The target was a hotdog fold thioesterase from Bacteroidota.

Target sequence: MNALIAGTLMESLGIIFTEYREGYICATMPVDARTKQPAGLLHGGASAALAESLGSMGSLALIDREKQSIVGIEINASHVRKVSEGFVTGQAELIARSTKLHVWQIRIIDEKSRLVCLSRLSVMVIDKKH

Starting minibinder sequence: SLLRDQVFRLPREDSGTEFILHVFRPDDDSAAARRRLERRQQAASALLLEGMNPRVTDEEIERAMRRFVEENEGVTLVVRRR

This is the structural model for those sequences.
């Protein structure tokens, strides 16, 4: 169990990060008992948690962790396609960056690359005290 | 599903080096094999997250990834250098 995600929601949801480069981060999430809602479909909240995880980790990679931290301040998510099995892939792109603010756009796609959820996350960069 | 090959990519912008881990699915589709594969994928994901830290050097990343390959079956590392 890796130290960054052990005991976290990311572990509970089976989120696996698969690519990182500056301004881009990608992960998969299973569609199974961990992530389904009662009707057997991917829970919209699980999609939002994937989006939040992607943008937060992407921002963490952009800051000096010794001097700064991050906090998510707003997320929205539009759920546009049902998924009942397999995996979804989240792809986060940095669309705005300032000293104190990062804005990520996250596309979550199914195994046929069809859009499942479109999300935007705003992340605030906070200076650590002392 | 858990029984699939997975590629993990970490390009290093400053050096132009790209680290690519391949985690191959096992031939065995038992529940135990699926759990082992999931743990292996989680460990590969953790290496990628550690390598996202700009204070970590290419040499440190490569060393960690090569150790991971040595300690696990069904994992390979490709290093592309400029």
């Amino acid at each position: 169990m890796n130290a960054l995600i052990a005991g976290t929601l990311m572990e509970s949801l089976g989120i696996i990060f698969t690519e990182y480069r500056e301004g881009y981060i990608c992960a998969t999430m299973p569609v199974d008992a961990r992530t389904k809602q009662p009707a057997g479909l991917l829970h919209g909240g699980a999609s939002a948690a994937l989006a939040e995880s992607l943008g937060s980790m992407g921002s963490l990679a952009l800051i000096d962790r010794e001097k700064q931290s991050i906090v998510g301040i707003e997320i929205n998510a539009s759920h546009v396609r049902k998924v009942s099995e397999g995996f979804v892939t989240g792809q986060a792109e940095l669309i705005a960056r300032s000293t104190k603010l990062h804005v990520w756009q996250i596309r979550i796609i199914d195994e046929k690359s069809r859009l499942v959820c479109l999300s935007r996350l705003s992340v605030m960069v906070i200076d650590k005290k002392h | 599903s858990l029984l699939r090959d997975q590629v993990f990519r970490l390009p290093r912008e400053d050096s132009g080096t790209e680290f690519i881990l391949h985690v191959f699915r096992p031939d065995d589709d038992s529940a135990a094999a699926r759990r082992r594969l999931e743990r292996r994928q989680q460990a590969a994901s953790a290496l990628l997250l550690e390598g996202m830290n700009p204070r970590v050097t290419d040499e440190e990343i490569e060393r960690a990834m090569r150790r991971f390959v040595e300690e696990n079956e069904g994992v390979t590392l490709v290093v592309r250098r400029r």

Every structure described here was a computed model of the two proteins together, and every outcome was a prediction drawn from such models rather than a measurement.

The first mutant changed M to I at position 52 of the binder, and predicted affinity fell sharply. From the binder's first helix, M52 had rested against the target's Y20, I25, M57 and A61, whereas the mutant could not be placed reliably. Isoleucine is also hydrophobic, so the site probably depended on the reach and flexibility of unbranched methionine. The starting sequence remained the working design.

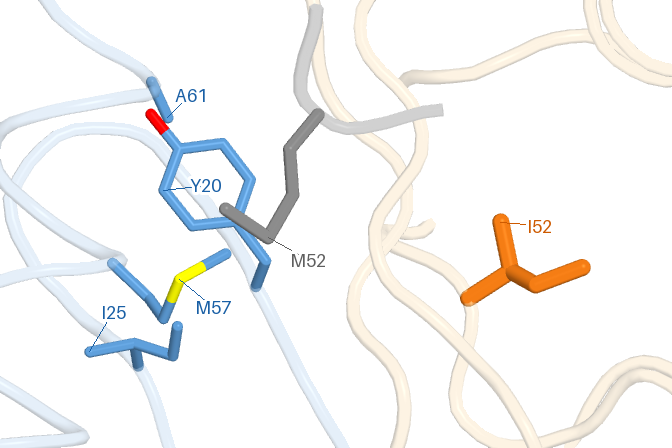
M to I at position 52, overlaid on the earlier pose, with the old side chain gray, the new one orange and target residues Y20, I25, M57 and A61 blue. Dashes in these pictures mark polar contacts in a single prediction; the text goes by what most predictions agree on, which may be fewer bonds.

Together, R to E at position 9 and A to E at position 46 were predicted to be harmless. E9 kept the backbone hydrogen bonds to the target's T18 and Y20 but brought a like charge near its E19. E46 left the target's N2 for A3, L4 and I5, and hydrogen-bonded to the backbone there. Repulsion and new bonding may have cancelled, and neither mutation was kept.

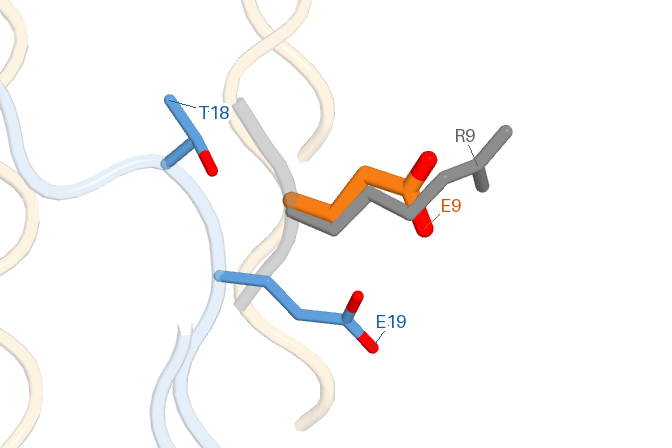
R to E at position 9, beside target residues T18 and E19.

With F to Y at position 8, predicted affinity decreased. Both rings lay against the target's I16, F17 and T18, although in the mutant the binder's Q42 lost contact with I16. The added hydroxyl may have been awkward to accommodate in this packing, and the working design kept phenylalanine.

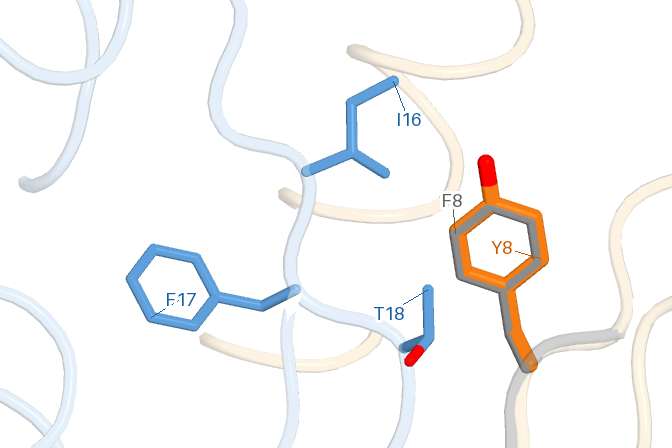
F to Y at position 8, with target residues I16, F17 and T18.

A mutant combining L to M at position 2 with R to L at position 55 left predicted affinity about level. L2 had only grazed the target's R34 and F87, while M2 settled against its P30, G86 and F87. L55 gave up the arginine's salt bridges to the target's D64 and E66. Either those bridges were worth little, as is common for exposed ion pairs, or the new packing made up for them. The pair was not adopted.

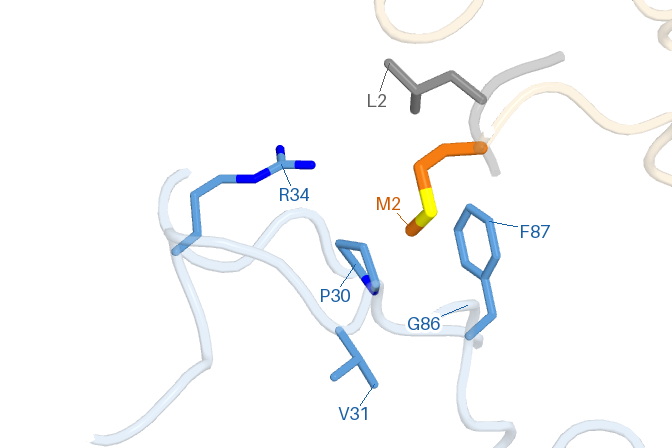
L to M at position 2, near target residues P30, R34, G86 and F87.

Changing S to Y at position 45 along with A to T at position 46 was predicted to be very harmful. S45 had sat against the target's I16 and hydrogen-bonded to the backbone of its F17, while A46 had touched its N2. No dependable complex emerged for the mutant. A tyrosine ring could well have crowded a spot suited to serine, but the effects of the two mutations were not separated.

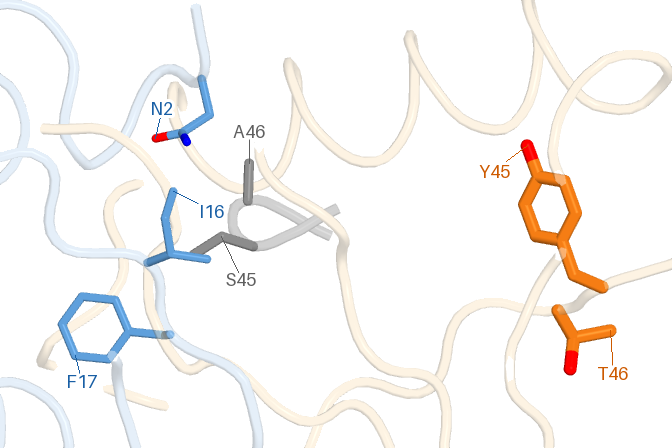
S to Y at position 45 and A to T at position 46, overlaid on the earlier pose with target residues N2, I16 and F17.

After E to P at position 38 and L to F at position 48, predicted affinity fell steeply. E38 had formed a salt bridge with the target's R34, and L48 had lain across its F17, T18 and E19. The mutant's placement was too uncertain to show what replaced these contacts. Proline may have disturbed the helix, the phenyl ring may have fitted poorly, or both.

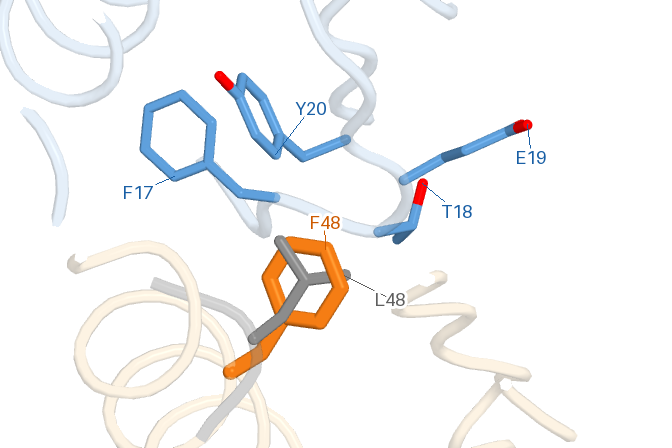
L to F at position 48, with target residues F17, T18, E19 and Y20.

The mutation L to D at position 2 made no appreciable difference to predicted affinity. Aspartate made no lasting contact with the target, but leucine had scarcely made any either, so this end of the binder appeared to contribute little. The starting sequence was still the working design.

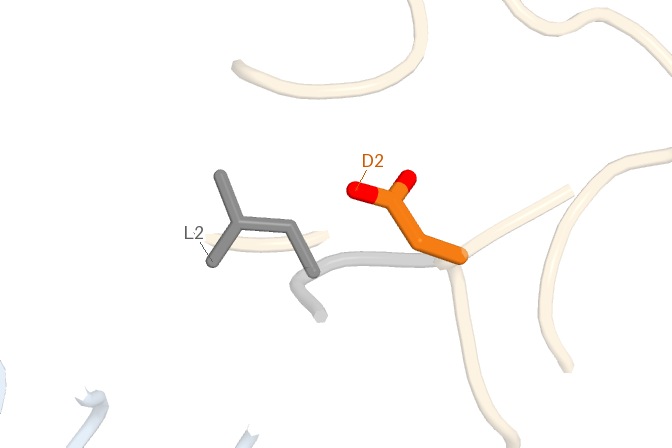
L to D at position 2, with the old binder overlaid on the new pose and no target residue near enough to draw.

With G to L at position 51, predicted affinity rose. Neither residue made steady contact with the target, and the binder's R55 even lost its packing against the target's E66, so the contacts did not explain the gain. Leucine favors a helix far more than glycine does, and it may have steadied the turn bearing the binder's L48 and M52. This mutant became the working design.

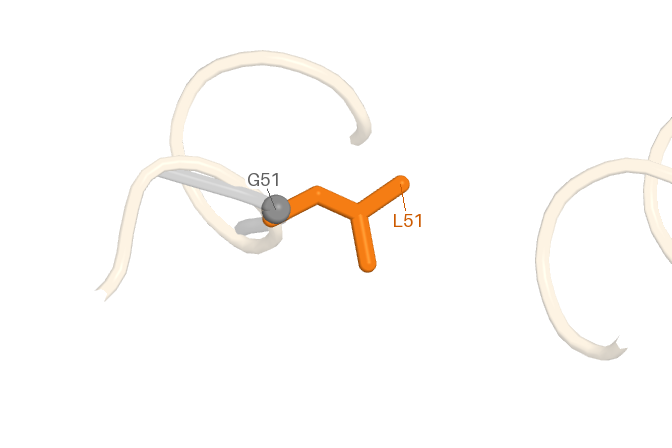
G to L at position 51, with no target residue near enough to draw.

On that background, P to M at position 54 was predicted to be harmless. The loop proline had only brushed the target's A61 and I63. Methionine lay against I63 and D64, and the binder's R55 regained its packing with the target's E66. Extra contact along this target loop brought no evident advantage, and proline stayed.

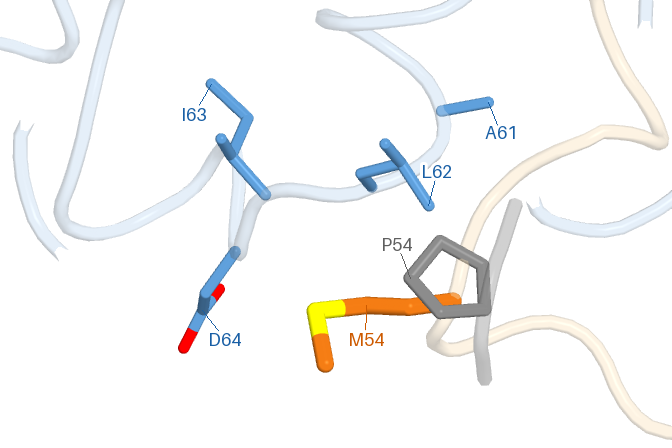
P to M at position 54, beside target residues A61, L62, I63 and D64.

Changing R to Q at position 9 decreased predicted affinity. Like arginine, glutamine made backbone hydrogen bonds to the target's T18 and Y20 and leaned on its E19, so the contacts offered no explanation. Lost attraction to E19 was conceivable, but only if the second mutation had masked that cost in the earlier mutant with glutamate here.

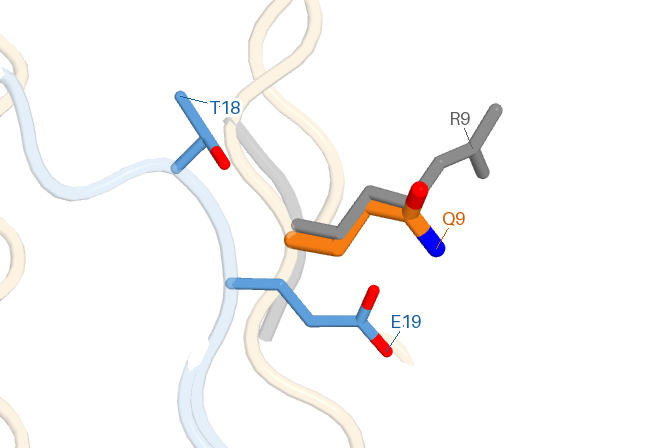
R to Q at position 9, with target residues T18 and E19.

For L to R at position 10, predicted affinity held steady. Both side chains lay against the target's Y20, although in the mutant the binder's M52 lost touch with the target's I25. The long aliphatic stem of arginine probably stood in for leucine against the ring. The mutation was not carried forward.

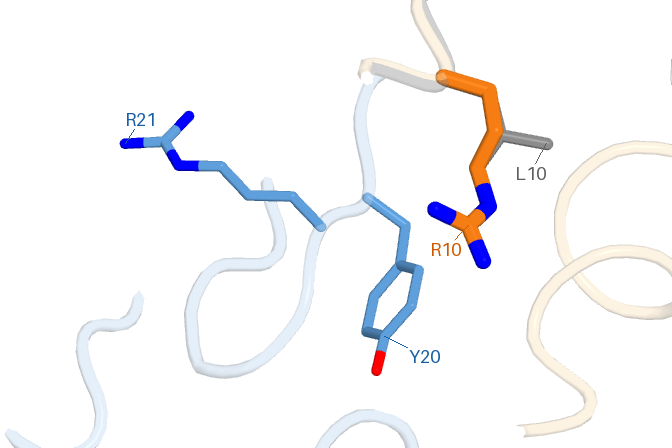
L to R at position 10, beside target residues Y20 and R21.

The mutation L to P at position 49 was predicted to be severely harmful. L49 had nestled against the target's L4, F17 and M57. Proline still reached L4 and M57 and gained a backbone hydrogen bond to the target's R65, but both it and the binder's L48 lost F17. Lacking an amide hydrogen, proline probably distorted the helix where it presented its hydrophobic face.

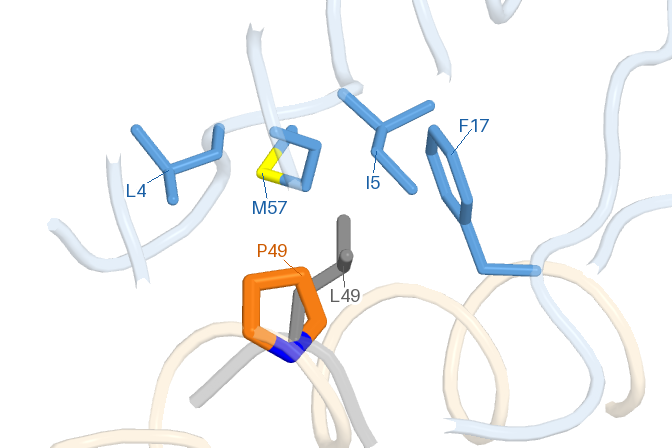
L to P at position 49, among target residues L4, I5, F17 and M57.

A mutant with L to S at position 48 showed a large fall in predicted affinity. Leucine had covered the target's F17, T18 and E19, whereas serine made no stable contact. The binder's Q6 and F8 shifted along the target strand, and its M52 lost the target's M57. A small polar side chain apparently could not supply the packing that held the surrounding interface in place.

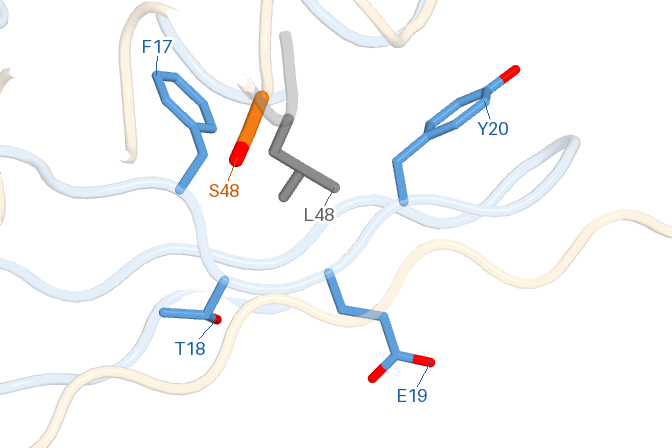
L to S at position 48, with target residues F17, T18, E19 and Y20.

When L to Y at position 48 was paired with P to F at position 54, predicted affinity decreased greatly. Y48 kept leucine's partners and hydrogen-bonded to the backbone of the target's Y20, while F54 met the target's I63 and D64. However, the binder's R9 lost its backbone bond to Y20 and its contact with E19, and the binder's L10 also left Y20. Since methionine at position 54 had made similar contacts harmlessly, the likelier cause was tyrosine intruding on the paired strands, though it was not tested alone.

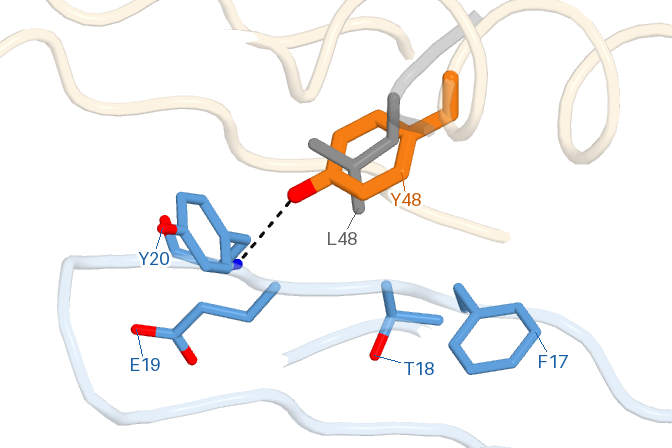
L to Y at position 48, beside target residues F17, T18, E19 and Y20.

Combining R to Y at position 9 with A to N at position 46 left predicted affinity essentially unchanged. Y9 preserved the backbone bonds to the target's T18 and Y20 and the contact with its E19. N46 touched the target's I5, where alanine had touched its N2. Arginine was thus replaceable in this pairing, but neither mutation was retained.

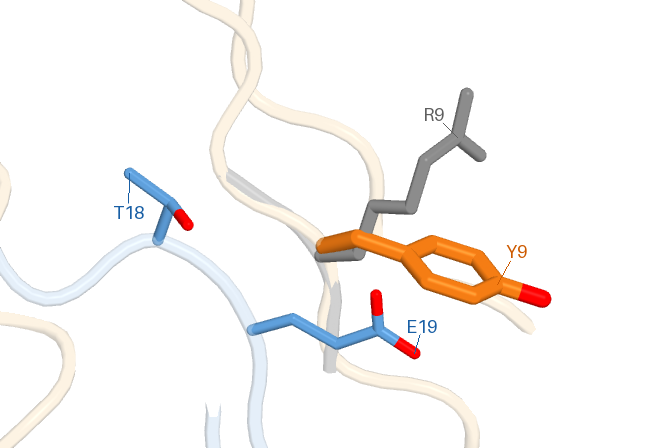
R to Y at position 9, with target residues T18 and E19.

The pair R to T at position 9 and L to A at position 49 was predicted to be harmful. T9 maintained the strand contacts, but A49 only skimmed the target's L4, M57 and R65 and no longer reached its F17. The binder's M52 moved from M57 to F17 and gained a backbone hydrogen bond to R65. Lost hydrophobic packing was a plausible cause, although glutamine had shown that a change at position 9 could carry its own cost.

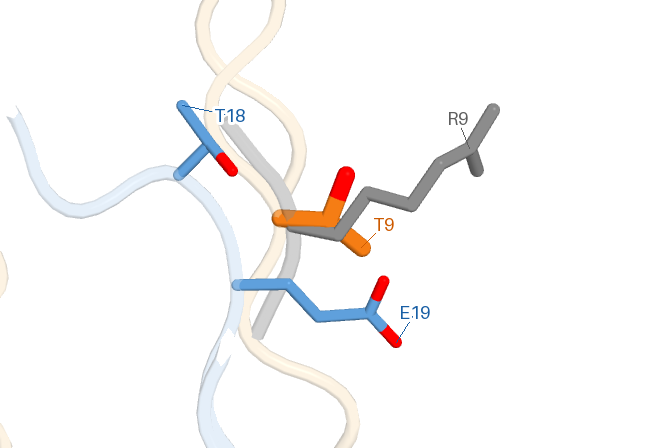
R to T at position 9, near target residues T18 and E19.

With Q to L at position 6, predicted affinity stayed much the same. Glutamine had rested on the target's T18, while leucine made only glancing contact with I16 and T18. Elsewhere, the binder's R4 gained a hydrogen bond to the target's T28. The leucine apparently found little to bury itself against, and the working design stood.

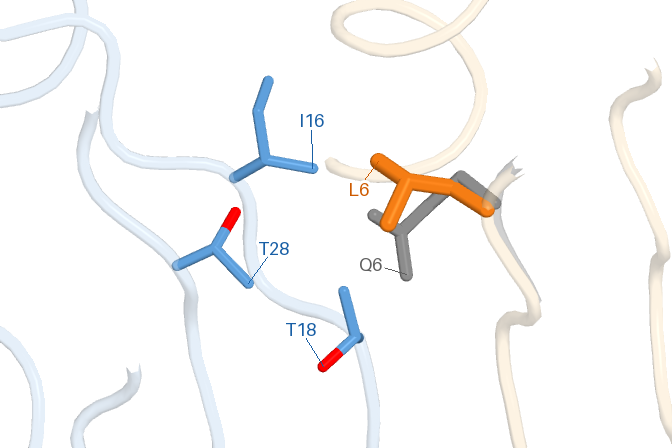
Q to L at position 6, with target residues I16, T18 and T28.

Changing V to T at position 7 together with P to T at position 11 increased predicted affinity. Position 7 remained at the fringe of the target's T18. T11 kept proline's contact with the target's R21 and added a backbone hydrogen bond to its Y20. The binder's E13 now packed against the target's E22 without their like charges lying close, and its R55 again lay against the target's E66. Threonine has the amide hydrogen that proline lacks, so longer strand pairing was a reasonable explanation, although neither mutation was tried alone. Both entered the working design.

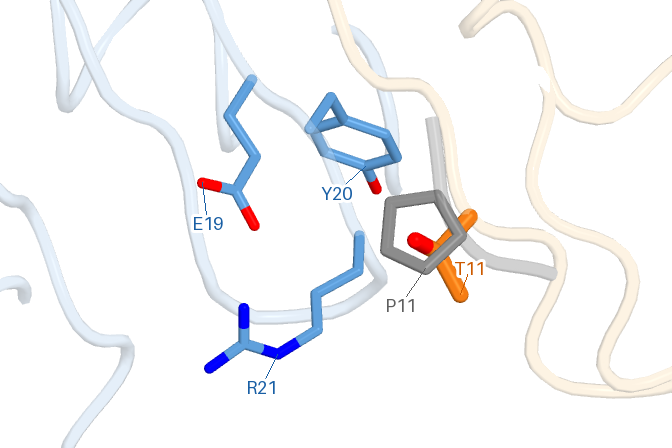
P to T at position 11, beside target residues E19, Y20 and R21.

That mutant was the best design overall, with a confidently modelled interface and higher predicted affinity than the start. It carried V to T at position 7, P to T at position 11 and G to L at position 51.

Final sequence: SLLRDQTFRLTREDSGTEFILHVFRPDDDSAAARRRLERRQQAASALLLELMNPRVTDEEIERAMRRFVEENEGVTLVVRRR

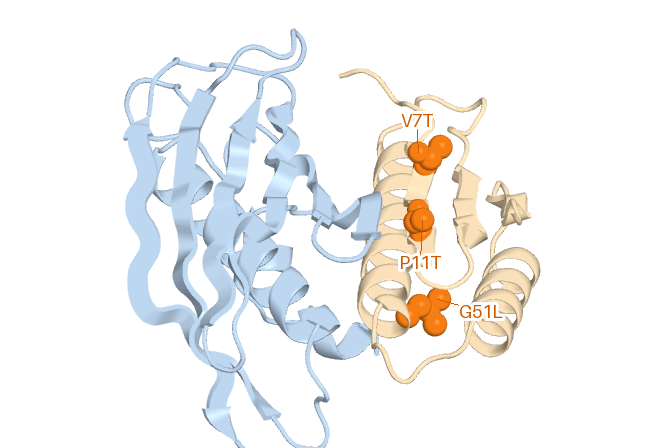
The whole final complex, with the target pale blue, the binder pale orange and the side chains that differ from the start as orange spheres.

The predictions favored a binder that gripped the target's strand from I16 to R21 with both a strand and a helix. On the binder's strand, this meant backbone hydrogen bonds from positions 9 and 11, the latter apparently helped by a free amide hydrogen. Position 8 preferred phenylalanine to tyrosine, and position 10 accepted leucine or arginine against the target's Y20. Arginine was the safest choice at position 9, where replacements were tolerated only alongside a mutation at position 46.

On the binder's helix, the predictions favored flexible, nonaromatic hydrophobic side chains: leucines at positions 48 and 49 around the target's F17, and methionine at position 52 among its Y20, I25, M57 and A61. They also favored leucine over glycine at position 51 and, less certainly, a small hydrogen-bonding serine at position 45. They argued against shrinking position 48, isoleucine at position 52 and proline at position 49. Double mutants cast further suspicion on aromatic rings at positions 45 and 48, alanine at position 49 and proline at position 38. Added contacts from the binder's loops at positions 2 and 54 brought no net predicted gain, and appeared to matter less than a well-fitted helix beside an intact strand pairing.